The target is a VOC domain-containing protein from Actinomycetes.

Target sequence: MAPDVPVPGALPYLTVRRGVEAIEWYSKVFGAEVVGEPIVMDDGRVGHAELRLPTGMIYLAEEFPEMGLTAPESGSTSVSLMLSVDDPDAVLVGARDAGGTVERWISEGHGHRNATLIDPFGHRWMLVGPTDPAASA

Starting minibinder: GKSIEIEDGEGEVTVILRWRDDKYRLVMEDDGDEYIVRATNEDEDGDDFEVYAEIDKETGEIEMEARNLPPPAYHIVAFLIEAAKRHMKKLR

A model of the two together, with the target as the first chain:
């Protein structure tokens, strides 16, 4: 029998280029909140940042290829990140307007509105949200 | 807060990171064909982690051993290694 308390899920640790821009983009587009103070070098490179998303959390850092920590080319990751959002339409448009690429526009299926985008740092996001009128307002 | 200090010695670079309630110290030594790395958090209560790494200067291949290393600290140590290596190359 599973325990009464949910086990925490996986926490993605993303590798990006232009880490400060990535933090700003996720804050603007996904409403991410920076947790604590990021580690940023004098040259502007981000060594570690913690971002709280509406329905989860991610960490991020810039590349260190010698340890296998490389940023993806646009959409070339082996991972797609699902993000539950209240208004997937607004988030998708906001992402596009902020430099993201729409891979798949909004469609409805299985009780949800969903879409797929590639952020400017190469990561793929699958937006999932409700079909109710609040999401269309 | 956060502060990063980088200090030079004969053939070595020391990086000290103070971040939140943590203090990390990483020393990178140029040993000819390799960089030799030792890193720890300076915990007065004796719960320090220890990292030892050898980095091949031509291939970039890293061999790392760690004791008592919390998972988030792995990425922070990677960041400190990169900072030290960049500084070491500036001295040339």
């Amino acid at each position: 029998m599973a325990p009464d308390v949910p086990v925490p899920g996986a926490l993605p640790y993303l590798t990006v280029r232009r880490g400060v821009e990535a933090i700003e983009w996720y804050s603007k587009v996904f409403g991410a909140e920076v947790v604590g103070e990021p580690i940023v070098m004098d040259d502007g490179r981000v060594g570690h940042a913690e971002l709280r998303l509406p329905t989860g959390m991610i960490y991020l850092a810039e590349e260190f290829p010698e340890m296998g920590l490389t940023a993806p080319e646009s959409g070339s990751t082996s991972v797609s990140l699902m993000l539950s959002v209240d208004d997937p339409d607004a988030v998708l448009v906001g992402a596009r307007d902020a430099g993201g690429t729409v891979e798949r526009w909004i469609s409805e299926g299985h009780g949800h509105r969903n879409a797929t985008l590639i952020d400017p740092f190469g990561h793929r996001w699958m937006l999932v949200g409700p079909t109710d009128p609040a999401a269309s307002a | 807060g956060k502060s990063i200090e980088i200090e030079d010695g004969e053939g070595e670079v020391t990086v000290i990171l103070r971040w939140r309630d943590d203090k990390y110290r990483l020393v990178m030594e140029d040993d000819g064909d390799e960089y030799i790395v030792r890193a720890t958090n300076e915990d007065e209560d004796g719960d320090d982690f220890e990292v030892y790494a050898e980095i091949d200067k031509e291939t970039g291949e890293i061999e790392m051993e760690a004791r008592n290393l919390p998972p988030p600290a792995y990425h922070i140590v990677a960041f400190l290694i990169e900072a030290a290596k960049r500084h070491m190359k500036k001295l040339r």

All structures and binding changes described here were predicted by computer, not measured in experiments.

## Design 1: Position 86

The first mutation was R to Y at position 86, in the binder's helix, where arginine lay against the like-charged target residue R45. The predicted effect was negative, and the starting design remained the current lead. The variant could not be placed reliably on the target, leaving the cause unclear.

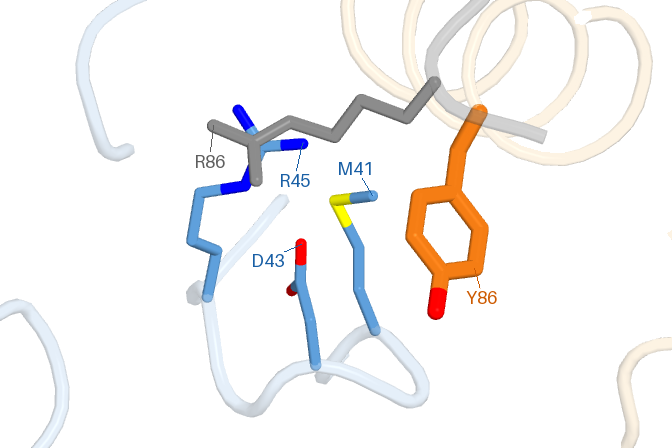
R to Y at position 86 near target M41, D43 and R45, with the old side chain gray, the new one orange and target residues blue. Here and below, any dashes link polar atoms that lie close in one sampled model; the text goes by what most predictions agree on, which may be fewer bonds.

## Design 2: Position 86

The same arginine beside target R45 was mutated again, R to W at position 86. This design ranked worse, and its binding mode was also uncertain. Removing an apparent charge repulsion had not helped with either aromatic ring.

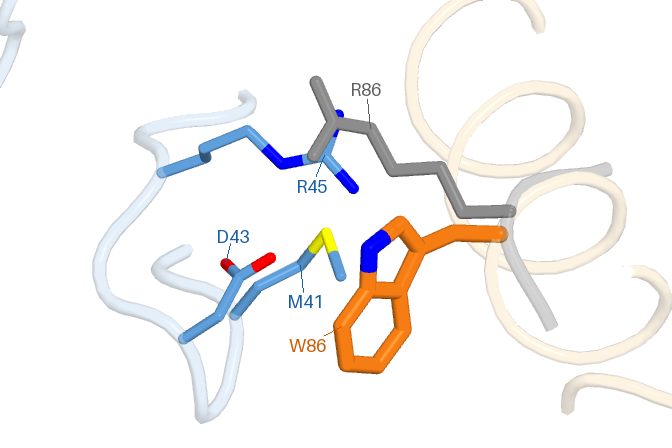
R to W at position 86, with target M41, D43 and R45.

## Design 3: Position 60

G to D at position 60 replaced a sixth-strand glycine that only grazed target E66. The design ranked better and became the current lead. Aspartate rested against E66, and binder K2 gained contact with target E37. Two neighboring acids would normally repel, so these contacts did not readily explain the gain.

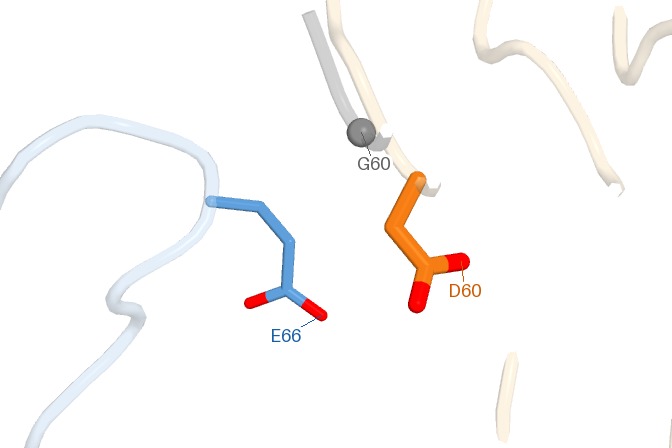
G to D at position 60, with target E66.

## Design 4: Position 2

In the first strand, K2 touched target E37, formed a backbone hydrogen bond with it, and bonded to the backbone of V40. With K to R at position 2, the ranking was essentially unchanged, and lysine stayed. Arginine preserved these interactions and also reached target I39, to no evident benefit.

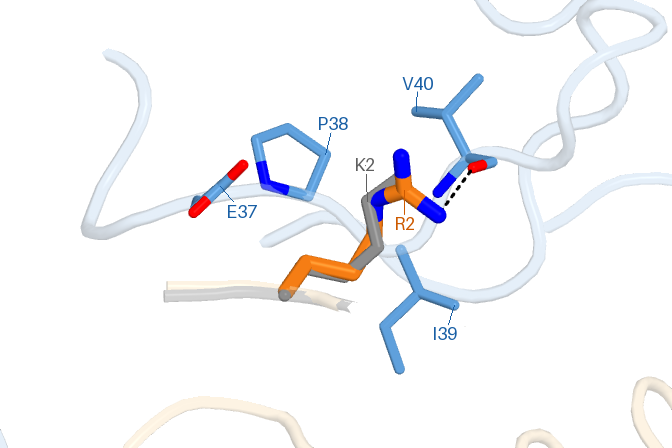
K to R at position 2, with target E37, P38, I39 and V40.

## Design 5: Position 62

I to L at position 62 altered a sixth-strand residue nestled against target F64, E66 and M67. The predicted effect was neutral, so isoleucine was kept. Leucine lost F64 but held the other two, suggesting some tolerance for a differently shaped hydrophobic side chain.

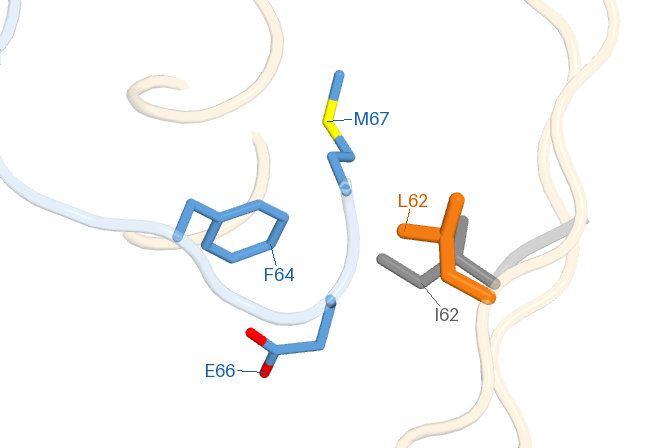
I to L at position 62, with target F64, E66 and M67.

## Design 6: Position 78

The small helix residue A78 sat against target F64 and M67. The mutation A to R at position 78 ranked far worse than the current lead. No dependable complex emerged, but a long, charged side chain was probably too bulky for this hydrophobic spot.

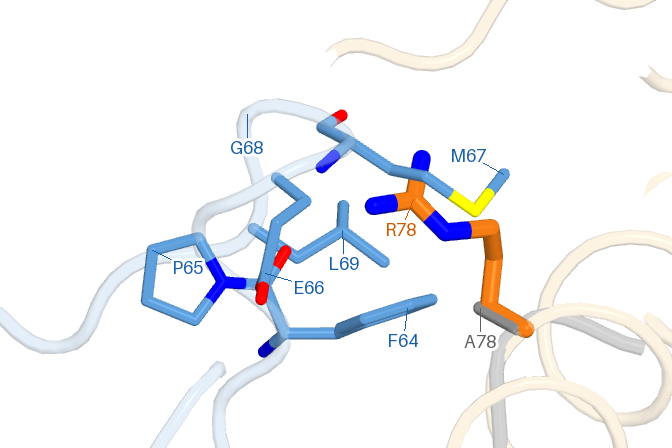
A to R at position 78, laid onto the earlier design's pose, with target residues F64 through L69.

## Design 7: Position 2

K to V at position 2 replaced the lysine that contacted target E37 and the V40 backbone. The predicted effect was positive, making this the current lead. Valine kept the contact and backbone hydrogen bond with E37 but gave up V40. No new interaction accounted for the gain, though valine's preference for strands may have steadied the binder.

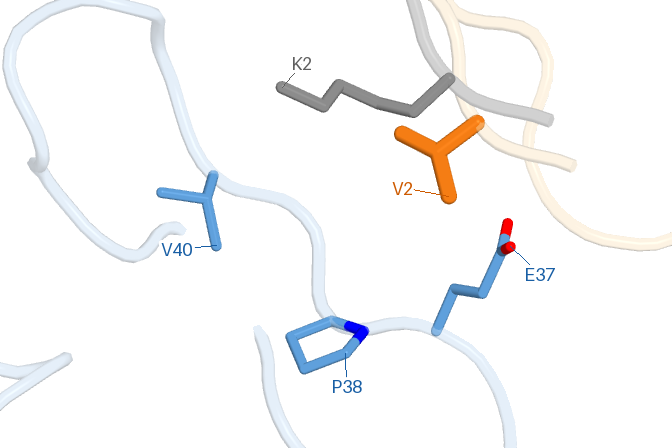
K to V at position 2, with target E37, P38 and V40.

## Design 8: Position 74

Y to F at position 74 removed the hydroxyl from a helix residue leaning on target M67. The design ranked about level with the current lead and was not adopted. Phenylalanine made the same contact, so the ring appeared sufficient.

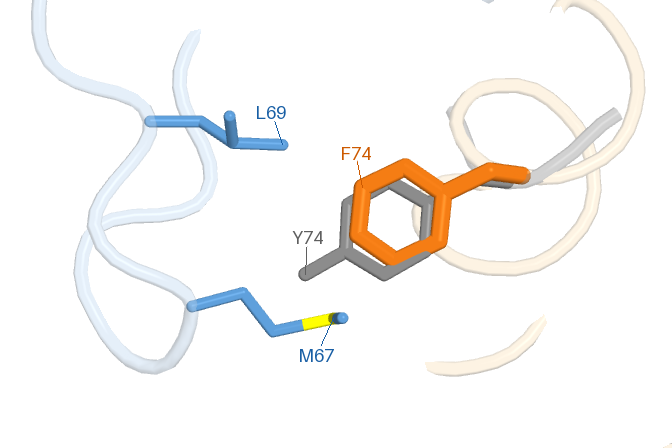
Y to F at position 74, with target M67 and L69.

## Design 9: Position 79

In the helix, F79 was surrounded by target I39, M41, R45, V46 and G47. The mutation F to H at position 79 ranked better and gave a new lead.

Histidine retained M41 and G47 and reached target E62, hydrogen bonding to its backbone. Binder R86 left target R45 and formed a salt bridge with D42, which binder I6 now touched too. The smaller, polar ring may have both satisfied a backbone group and allowed better charge pairing nearby.

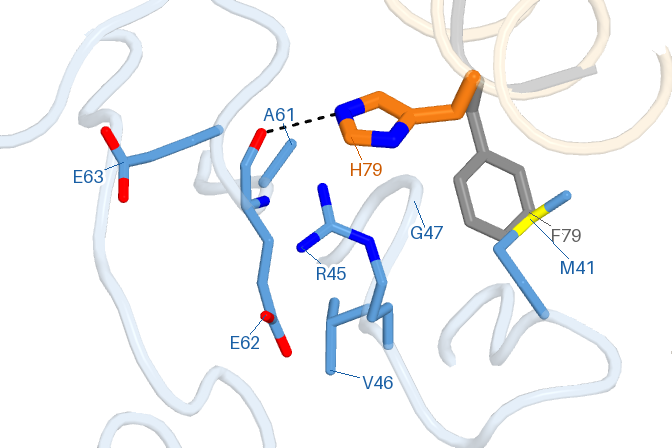
F to H at position 79, with target M41, R45, V46, G47, A61, E62 and E63.

## Design 10: Position 78

A to W at position 78 replaced an alanine that by now touched only target M67. The predicted effect was strongly negative. Tryptophan reached both F64 and M67, but binder I6 lost target D42, and binder D60 lost target E66. Together with the arginine result, this suggested that bulk here disturbed the surrounding fit.

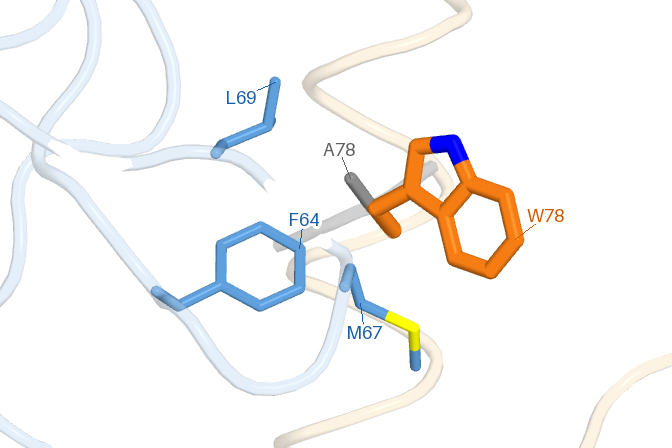
A to W at position 78, with target F64, M67 and L69.

## Design 11: Position 64

Binder M64, in the sixth strand, also rested on target M67. M to Y at position 64 made no appreciable difference to the ranking, and methionine stayed. Tyrosine maintained the contact, while binder Y74 gained interactions with target M67 and L69 and binder D60 lost target E66. These shifts may have offset one another.

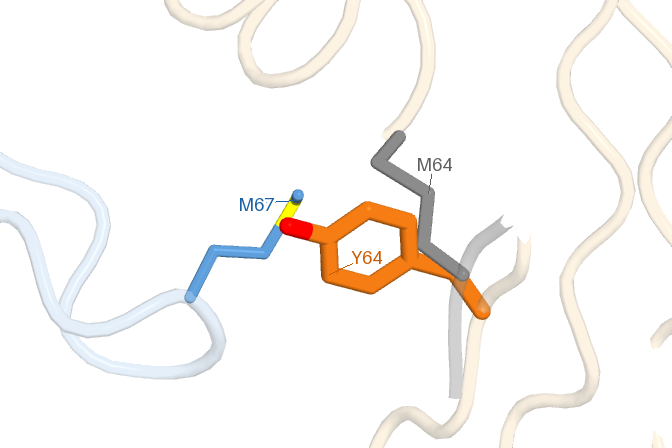
M to Y at position 64, with target M67.

## Design 12: Position 86

R to Y at position 86 was tried on the current lead, whose arginine now formed salt bridges with target D42 and D43. This design ranked far worse. Tyrosine found no lasting contact with the target, and a neutral ring was probably a poor substitute for a positive charge facing two acids.

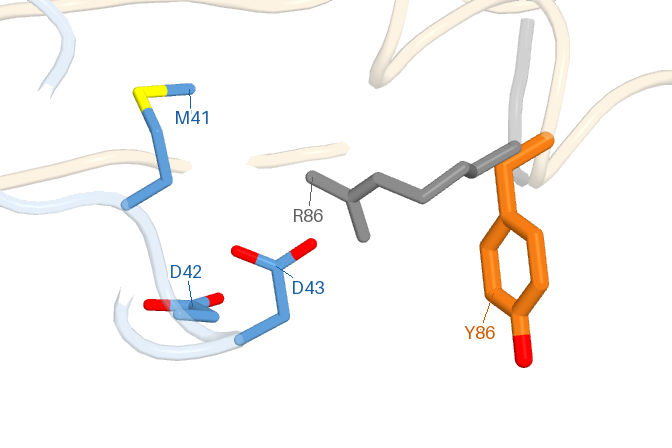
R to Y at position 86, with target M41, D42 and D43.

## Design 13: Position 81

I to V at position 81 shortened a helix side chain that met target F64. The predicted effect was negative. Valine still touched F64, but binder D60 and I62 both lost target E66. Isoleucine's extra carbon may have helped seat this loop of the target.

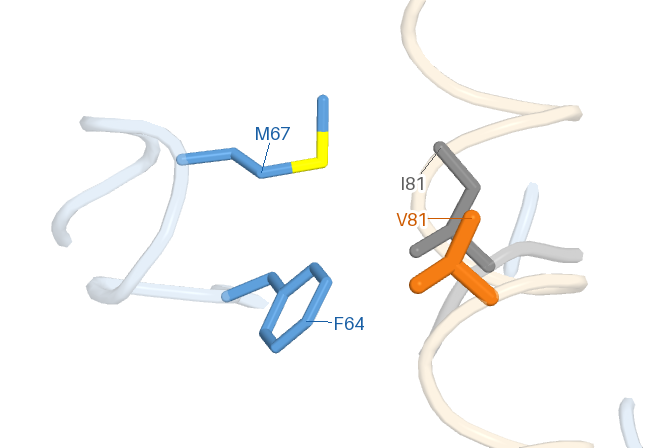
I to V at position 81, with target F64 and M67.

## Design 14: Position 86

R to L at position 86 replaced the arginine paired with target D42 and D43. The design ranked worse than the current lead. Leucine only brushed D43 and could form neither salt bridge. Like the aromatic substitutions, it pointed to a preference for a long, charged side chain here.

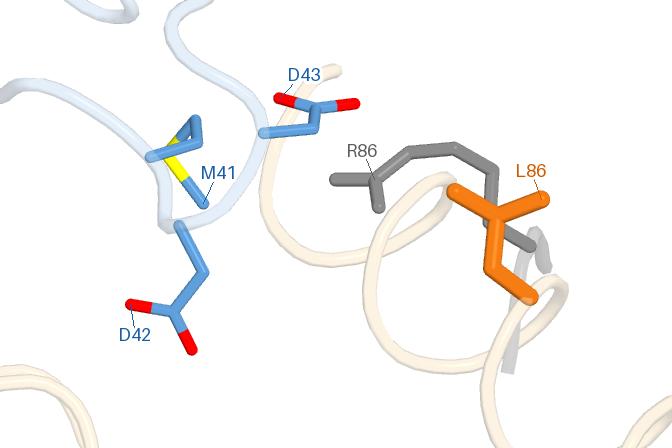
R to L at position 86, with target M41, D42 and D43.

## Design 15: Position 60

Binder D60 still lay against the like-charged target E66. For D to V at position 60, the predicted effect was negative. Valine kept the contact without the repulsion, yet binder I6 and H87 both lost target D42. Aspartate had now outranked glycine and valine, perhaps through an effect on the binder's own shape, since its contact offered no clear reason.

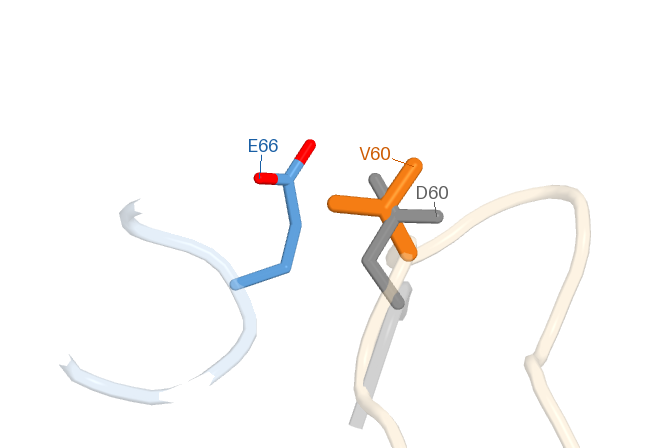
D to V at position 60, with target E66.

## Design 16: Position 80

L to F at position 80 enlarged a helix residue that scarcely reached target M41. This design ranked worse. Phenylalanine made fuller contact with M41, while binder D60 lost target E66. The ring may have nudged the binder out of position, though the contacts left this uncertain.

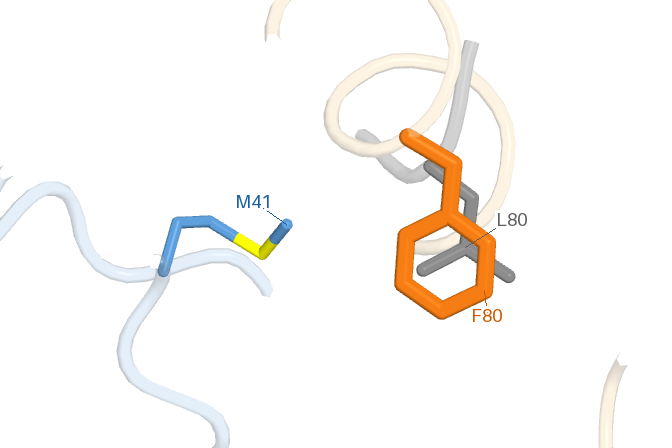
L to F at position 80, with target M41.

## Design 17: Position 20

From a binder loop, R20 formed a salt bridge with target E50 and a hydrogen bond to the V35 backbone. R to W at position 20 had a negative predicted effect. Tryptophan lay against target G36 instead, which apparently did not repay the loss of both polar interactions.

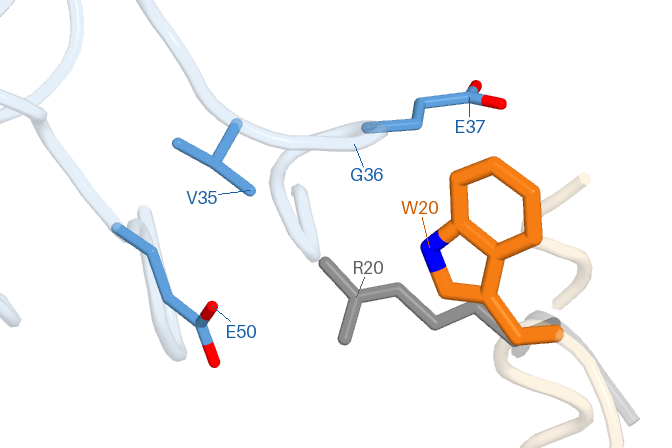
R to W at position 20, with target V35, G36, E37 and E50.

## Design 18: Position 20

R to F at position 20 replaced the same link to target V35 and E50. The design ranked far worse. Phenylalanine likewise touched only G36, and binder I6 lost target D42. Both results suggested that this site called for charge and hydrogen bonding more than hydrophobic surface.

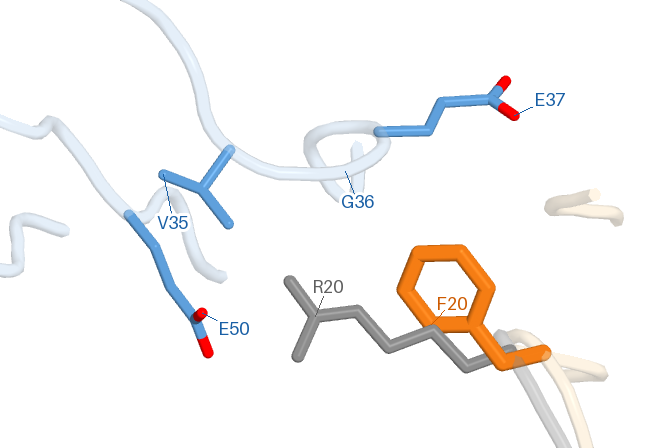
R to F at position 20, with target V35, G36, E37 and E50.

## Design 19: Position 79

H to Y at position 79 replaced the histidine that touched target M41 and G47 and bonded to the E62 backbone. The predicted effect was strongly negative. Tyrosine kept M41 and G47 and added R45 and F64, but lost E62, while binder I62 lost target F64 and E66. Like the original phenylalanine, it lacked the E62 hydrogen bond and may have been too large.

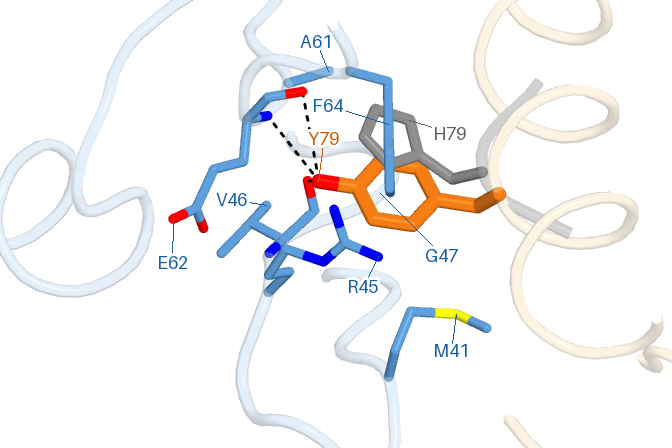
H to Y at position 79, with target M41, R45, V46, G47, A61, E62 and F64.

## What the predictions favored

Design 9 was the best overall, combining G to D at position 60, K to V at position 2 and F to H at position 79. It ranked far better than the start, with a confidently predicted interface.

Final sequence: GVSIEIEDGEGEVTVILRWRDDKYRLVMEDDGDEYIVRATNEDEDGDDFEVYAEIDKETDEIEMEARNLPPPAYHIVAHLIEAAKRHMKKLR

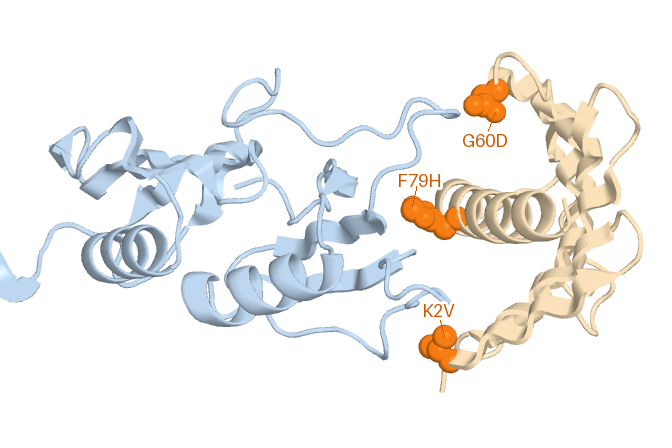
The final complex, with the target pale blue, the binder pale orange and side chains that differ from the start as orange spheres.

The predictions favored hydrophobic coverage of two target patches. Binder V2, I4, L17, W19 and I76 covered the region around target I39, M41 and H48. Binder I62, M64, Y74, H75, A78 and I81 covered target F64, M67 and L69. Most of the first group went untested, while in the second, leucine at 62, tyrosine at 64 and phenylalanine at 74 were tolerated.

Polar interactions completed the modelled interface. The predictions favored arginine at binder position 20 for target E50 and the V35 backbone, arginine at 86 for target D42 and D43, and histidine at 79 for the target's E62 backbone. They also preferred valine at 2 and aspartate at 60, for less clear reasons.

The changes to avoid were bulky residues at 78, larger rings at 79, phenylalanine at 80, a shorter side chain at 81, and hydrophobic replacements for either arginine. On this target, extra contact from a bigger side chain did not in itself improve predicted binding.